Student: The target is a type II toxin-antitoxin system RelE/ParE family toxin from Hyphomicrobiales.

Target sequence: MARLLFTQAARADLADAVNWYDTHAPHVVPQFRDALRSALIRIAENPKQFPPALKNTRRALLRRFPYILVFREMHDAVYVVAVFHTSRDPLIWKRRS

Starting antibody Fv, numbered sequentially along each chain: VH: QVQLVQSGAEVKKPGSSVKVSCKASGYTVTDLEINWVRQAPGQGLEWIGQIIPADGITNYNAKFQGRVTITVDKSTTTAYMELSSLRSEDTAVYFCAGRPLGRGSSERYYWGQGTTVTVSS VL: DIQMTQSPSSLSASVGDRVTITCKASQDVIKYLAWYQQKPGKAPKFLIYYASNRAWGVPDRFSGSGSGTDFTLTISSLQPEDFATYFCQQEISLPSTFGQGTKLEIK

The two are predicted to dock like this:
Amino acid sequence: MARLLFTQAARADLADAVNWYDTHAPHVVPQFRDALRSALIRIAENPKQFPPALKNTRRALLRRFPYILVFREMHDAVYVVAVFHTSRDPLIWKRRS
Amino acid sequence: QVQLVQSGAEVKKPGSSVKVSCKASGYTVTDLEINWVRQAPGQGLEWIGQIIPADGITNYNAKFQGRVTITVDKSTTTAYMELSSLRSEDTAVYFCAGRPLGRGSSERYYWGQGTTVTVSS
Amino acid sequence: DIQMTQSPSSLSASVGDRVTITCKASQDVIKYLAWYQQKPGKAPKFLIYYASNRAWGVPDRFSGSGSGTDFTLTISSLQPEDFATYFCQQEISLPSTFGQGTKLEIK
Repeated sequence: MARLLFTQAARADLADAVNWYDTHAPHVVPQFRDALRSALIRIAENPKQFPPALKNTRRALLRRFPYILVFREMHDAVYVVAVFHTSRDPLIWKRRS
Repeated sequence: QVQLVQSGAEVKKPGSSVKVSCKASGYTVTDLEINWVRQAPGQGLEWIGQIIPADGITNYNAKFQGRVTITVDKSTTTAYMELSSLRSEDTAVYFCAGRPLGRGSSERYYWGQGTTVTVSS
Repeated sequence: DIQMTQSPSSLSASVGDRVTITCKASQDVIKYLAWYQQKPGKAPKFLIYYASNRAWGVPDRFSGSGSGTDFTLTISSLQPEDFATYFCQQEISLPSTFGQGTKLEIK
């Protein structure tokens, strides 16, 4: 199982997503957190199962939620660099390292 | 056996800078993830930032962004942390800690002895 | 930032006792949780990684458990050298953050 690390930018993205659900559909927040946990475990177990994206990254779509995790494999860790709604411009995270 | 040996204690005036060194032995510094952590008197531990030379990565706690620089000198196998615009609340013991890179290395994490930095007028 | 909260802040126990210390994360850290022992004037000593794995050379009386937000460090038979302050640390999110510490005093 790989080390997982959220960048500060990705943590902020996640906080924004949770806050949106907490404001508009608070009963969904637990299911969103469960979907996130499931995706993170799958990424940590086998990051290469997920399709490539820009800048040497991969992307994982959350089950039942319109959110994508963008992550990069580094020396012996996987960095989650972005968490985006599928309707957003995929280039928003492009400047992140 | 891996050791991280840090530079000696420093007394500094507010507004000045300090540069703490952390020399690795038993590993080259480029084979480590180096983290810097401080501990103010009677307080808990606070992560300052990291450098991962193998991946070309430097990350800082936003609390210190703009005041801290973490670097490595590969020829001397030494890491450095420089903190500028010092304030009295920066008085602390500063630790470097090195995590070996690679699979099977997760069970080891080496800490330097600490460097006391005192900031007083 | 992910806040780490330890309980209790301090405790007293006798040699041979079973001691538990808890750590709660403000957000899910899965199992990316480490434990450290620190004696006065010394650097922290790496005890547990990934919530439950003992670090190199750590005696088997130390064990960790938990996943998600709730974690426990257990010392199964307390020894005189175990008096110290214990810290948890989450290692999934930058900045990495530590619990406030639990001071273990031996009677």

Tutor: All the structures and changes in binding here come from computation, not measurement.

Student: What does heavy L101H do?

Tutor: Predicted affinity increases. Leu101 in CDR-H3 rests against the target's His75, and histidine does the same. A more polar side chain may suit this loop, though the contacts alone don't explain the gain. This becomes the best design so far.

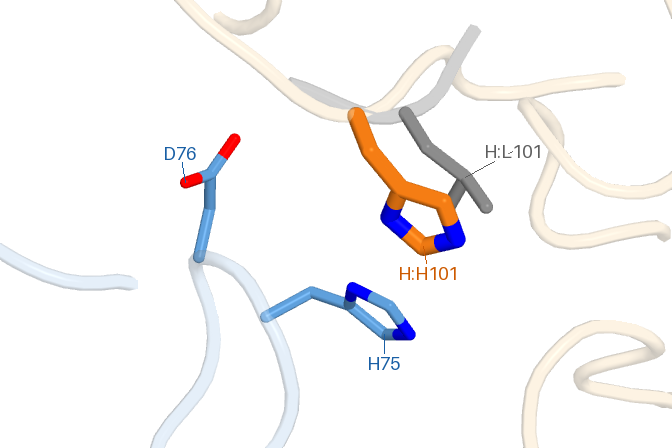
Heavy L101H near target His75 and Asp76, with the old side chain gray, the new one orange and target residues blue. Only one of the repeated predictions is pictured each time, with dashes for its possible hydrogen bonds; only those that persist from model to model count as bonds in the text.

Student: And light S93R, in CDR-L3?

Tutor: It is predicted to bind far worse. Ser93 hydrogen-bonds to the target's Arg11, whereas the variant has no reliable modelled pose. Placing one positive charge beside another is a plausible cause. Serine stays.

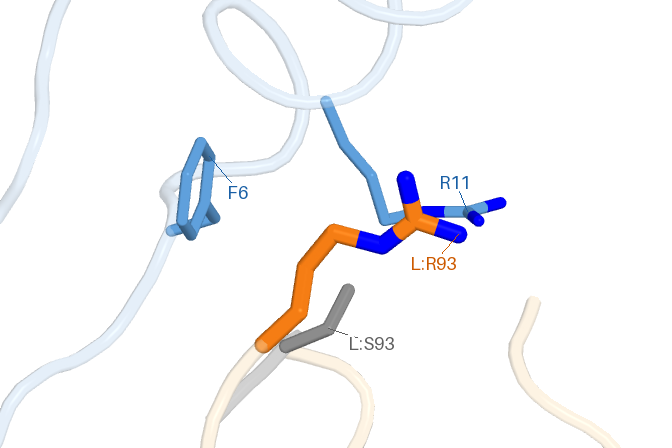
Light S93R laid onto the earlier design's pose, with target Phe6 and Arg11.

Student: What happens with light Y32R?

Tutor: Predicted affinity falls sharply. Tyr32 in CDR-L1 lies against the target's Met1, Arg3 and Leu4 and hydrogen-bonds to the backbone of Ala2. With arginine, the binding position is uncertain. It probably cannot reproduce the ring's fit, and would bring positive charge near Arg3.

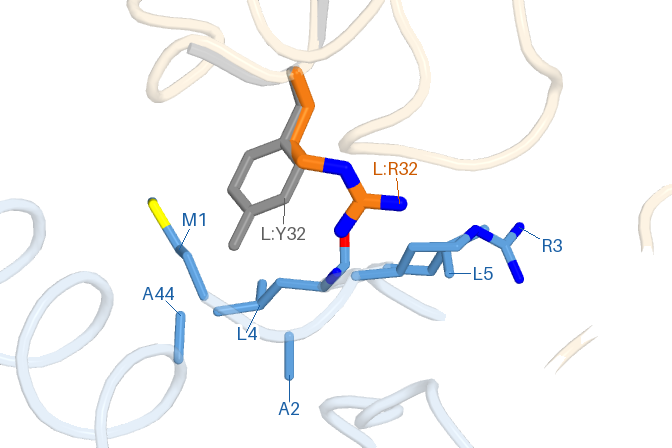
Light Y32R superimposed on the earlier pose, with target Met1 through Leu5 and Ala44.

Student: How does heavy I52Y fare?

Tutor: Much worse, by prediction. Ile52 in CDR-H2 leans on the target's Tyr79, but the variant cannot be placed with confidence. The larger, rigid ring may not have room there, so isoleucine remains.

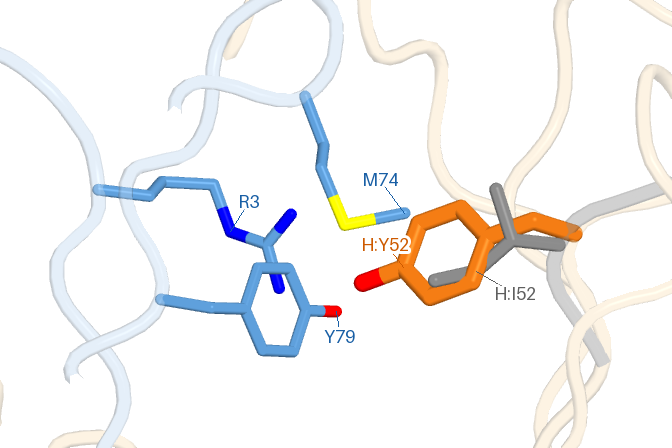
Heavy I52Y overlaid on the earlier pose, with target Arg3, Met74 and Tyr79.

Student: What about light L94E?

Tutor: Predicted affinity decreases steeply, and no dependable pose emerges. Leu94 in CDR-L3 contacts the target's Leu5 and makes a backbone-to-backbone hydrogen bond with Phe6, on a target strand. Glutamate would put a charge against a nonpolar neighbor, which could also unsettle that backbone pairing. Leucine is kept.

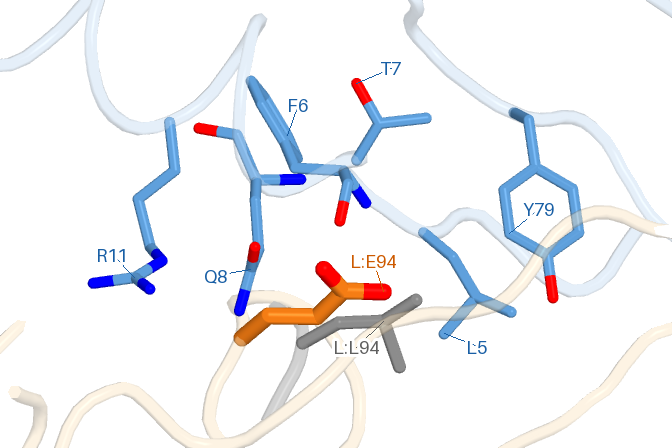
Light L94E with target Leu5 through Gln8, Arg11 and Tyr79.

Student: Back at light 32, what does Y32W do?

Tutor: The variant is predicted to bind much worse, with its pose in doubt. Tryptophan is aromatic, but it is bulkier than tyrosine and lacks the hydroxyl. It may match neither the space along the target's first residues nor the hydrogen bond to Ala2.

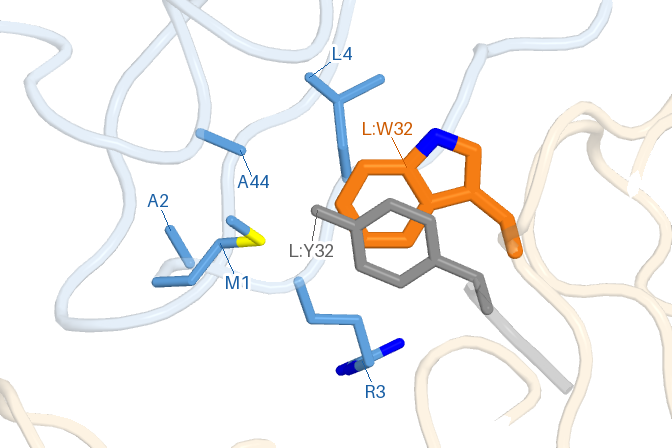
Light Y32W with target Met1 through Leu4 and Ala44.

Student: And light Y32E?

Tutor: This brings a large decrease in predicted affinity, again without a trustworthy pose. Glutamate could in principle pair with the target's Arg3, but it gives up the ring that covers Met1 and Leu4. Together, the substitutions here suggest that tyrosine's particular shape and hydrogen bonding matter more than charge. Tyr32 stays.

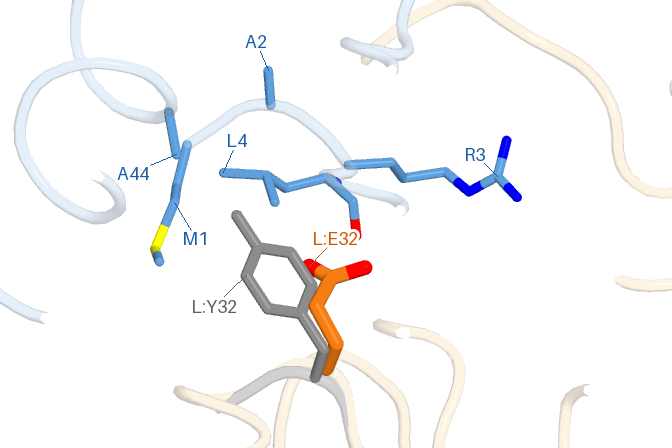
Light Y32E laid onto the earlier pose, with target Met1 through Leu4 and Ala44.

Student: What comes of heavy H101G?

Tutor: It is predicted to bind better. Histidine packs against the target's His75, while glycine only grazes His75 and Asp76. However, heavy Glu33 now contacts His75, and heavy Arg99 gains a backbone hydrogen bond to it. Contacts from heavy Ala54 to His75 and light Ile92 to Phe6 are lost. Removing the side chain may let the target loop settle closer to these other partners. Gly101 carries forward.

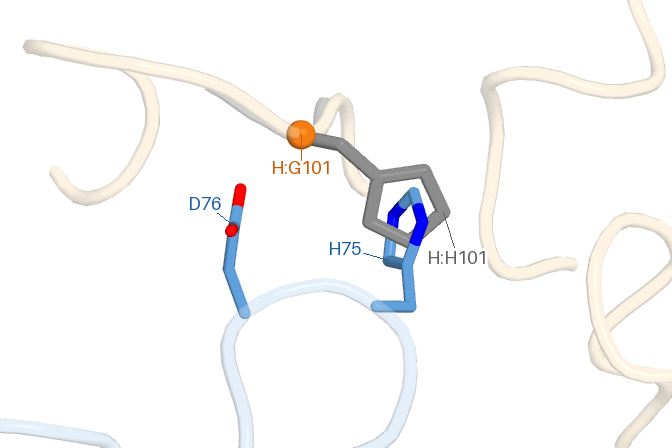
Heavy H101G beside target His75 and Asp76.

Student: How about heavy I57F, in CDR-H2?

Tutor: Predicted affinity rises. Both side chains lie against the target's Met74, and with phenylalanine present, heavy Gln50 also packs against Tyr79. A broad aromatic face probably covers methionine's flexible, nonpolar side chain more fully. Phe57 joins the best design so far.

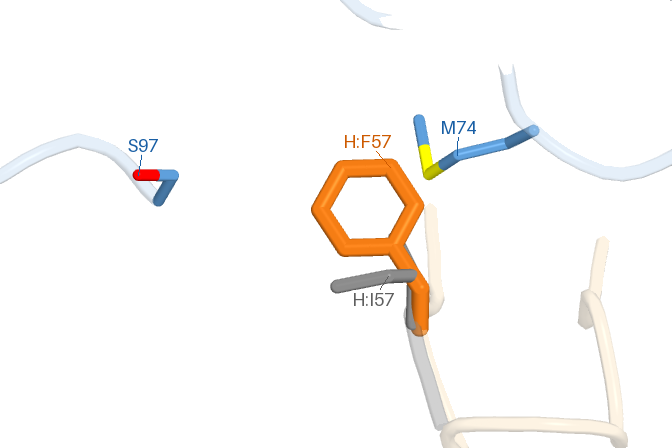
Heavy I57F with target Met74 and Ser97.

Student: What is the effect of heavy G101T?

Tutor: Predicted affinity drops substantially. In the best design so far, Gly101 makes a backbone hydrogen bond to the target's His75; threonine loses it and merely brushes Asp76. Heavy Glu33 loses its contacts with His75 and Tyr79, and heavy Gln50 its packing on Tyr79. Heavy Asp55 gains a hydrogen bond to His75 and light Ile92 regains Phe6, apparently without compensating. Since the larger leucine and histidine were accommodated earlier, threonine's branching right next to the backbone may be the problem. Glycine remains.

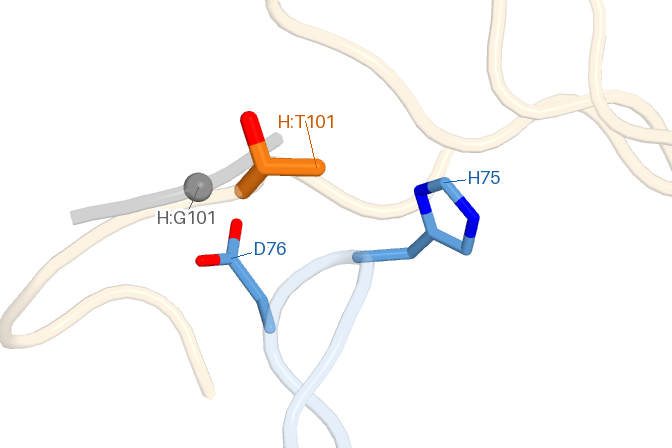
Heavy G101T near target His75 and Asp76.

Student: What does light S93W give?

Tutor: An increase in predicted affinity. Serine's hydrogen bond to the target's Arg11 gives way to packing against Phe6, Arg11 and Leu14. Tryptophan can cover nonpolar surface and lie alongside arginine without the repulsion suspected for S93R. Elsewhere, light Tyr32 and Tyr50 pick up contacts with Met1, heavy Ile52 trades Met74 for His75, and light Ile30 loses Ile41. Trp93 is carried forward.

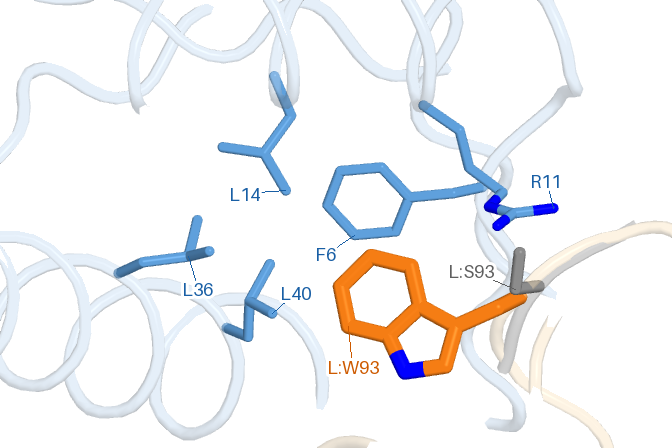
Light S93W with target Phe6, Arg11, Leu14, Leu36 and Leu40.

Student: And heavy G101A?

Tutor: Predicted affinity is about the same. Glycine only skims the target's His75 and Asp76 in this design. Alanine's methyl group packs against His75, but heavy Pro100 loses its backbone hydrogen bond to that residue. The two may offset each other, and a small, unbranched side chain seems to fit. Gly101 is retained.

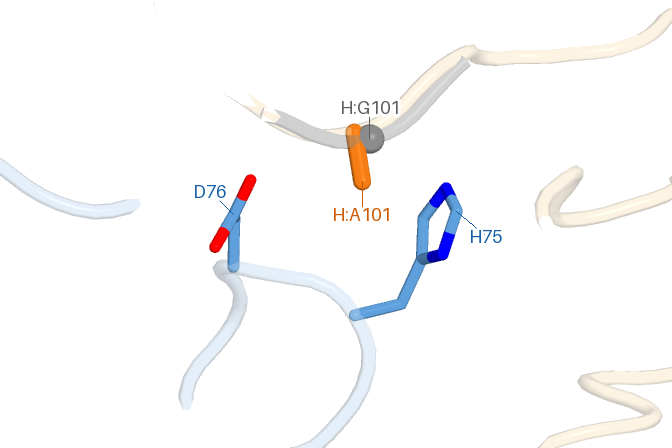
Heavy G101A next to target His75 and Asp76.

Student: What about its neighbor, with heavy G102N?

Tutor: It is predicted to bind about as well. Gly102 makes a backbone hydrogen bond to the target's Asp76, while asparagine has no consistent target contact. Heavy Glu33 comes near the like-charged Asp76, light Tyr32 loses Met1, and light Tyr50 loses its hydrogen bonds to the backbone of Met1 and Arg3. The contacts don't explain why this costs so little. Glycine stays.

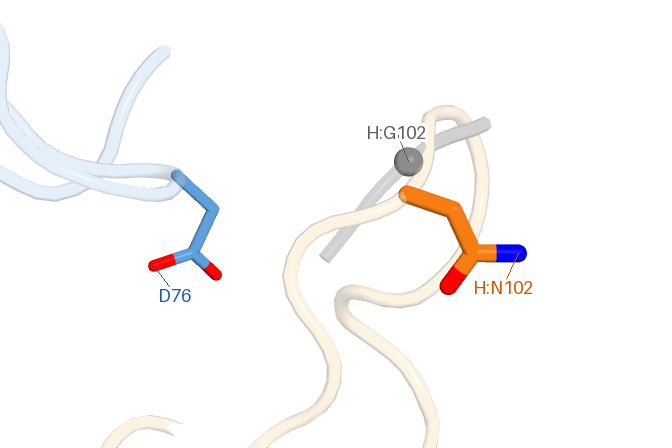
Heavy G102N with target Asp76.

Student: How does heavy I52T compare?

Tutor: There is little change in predicted affinity. Isoleucine sits against the target's His75 and Tyr79, whereas the smaller threonine has only glancing contact with Met74 and Tyr79. Heavy Pro100 also loses its backbone hydrogen bond to His75. Alongside I52Y, this suggests the position tolerates shrinking more readily than added bulk. Ile52 is kept.

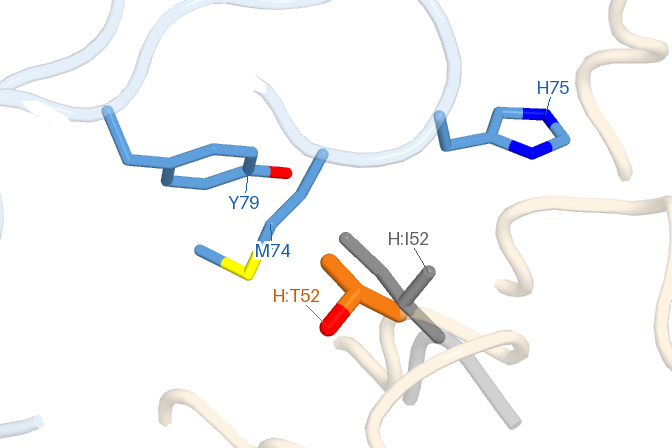
Heavy I52T with target Met74, His75 and Tyr79.

Student: And heavy R99K, in CDR-H3?

Tutor: Predicted affinity holds roughly level. Like arginine, lysine packs against the target's Arg3 despite their shared charge, and keeps the backbone hydrogen bond to His75. Heavy Pro100's bond to His75 is lost. The two long, positive side chains appear interchangeable, and Arg99 remains.

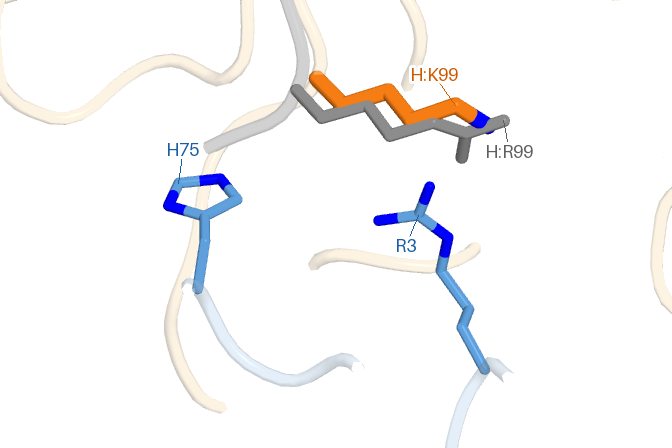
Heavy R99K with target Arg3 and His75.

Student: Which design comes out best overall?

Tutor: The one combining heavy I57F, heavy L101G and light S93W. It is predicted to bind far better than the starting design, and its modelled interface is confident.

Final sequences: VH: QVQLVQSGAEVKKPGSSVKVSCKASGYTVTDLEINWVRQAPGQGLEWIGQIIPADGFTNYNAKFQGRVTITVDKSTTTAYMELSSLRSEDTAVYFCAGRPGGRGSSERYYWGQGTTVTVSS VL: DIQMTQSPSSLSASVGDRVTITCKASQDVIKYLAWYQQKPGKAPKFLIYYASNRAWGVPDRFSGSGSGTDFTLTISSLQPEDFATYFCQQEIWLPSTFGQGTKLEIK

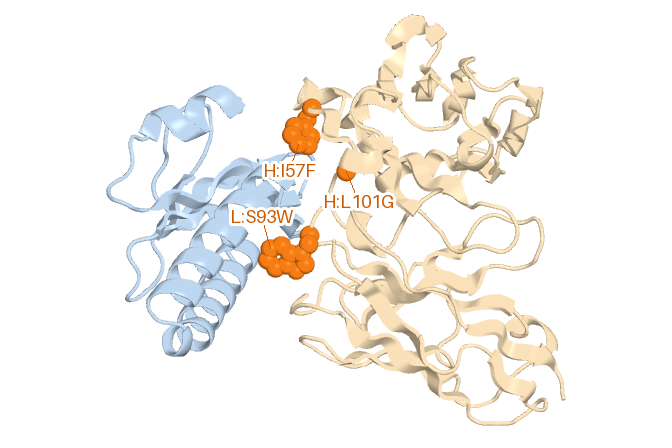
The whole final complex, with the target pale blue, the binder pale orange and the side chains that differ from the start as orange spheres.

Student: So what does this target want from a binder?

Tutor: On the light chain, the predictions favor tyrosine at 32, against the target's first residues, a large aromatic at 93 over Phe6, Arg11 and Leu14, and nonpolar leucine at 94 beside Leu5. The backbones of light Ile92 and Leu94 pair with the target's Phe6.

On the heavy chain, they favor phenylalanine at 57 against Met74, a modest side chain at 52 near Tyr79, and glycine or alanine at 101, where CDR-H3 makes backbone hydrogen bonds to the target's His75 and Asp76. Heavy 99 accepts arginine or lysine, and heavy 102 tolerates asparagine. Modelled salt bridges join heavy Glu33 to Arg3, light Asp1 to Arg11 and light Asp28 to Arg37, though no variant tests them.

The predictions argue against arginine at light 93, glutamate at light 94, a bulky ring at heavy 52, threonine at heavy 101, and trading light Tyr32 for a charged residue or even tryptophan.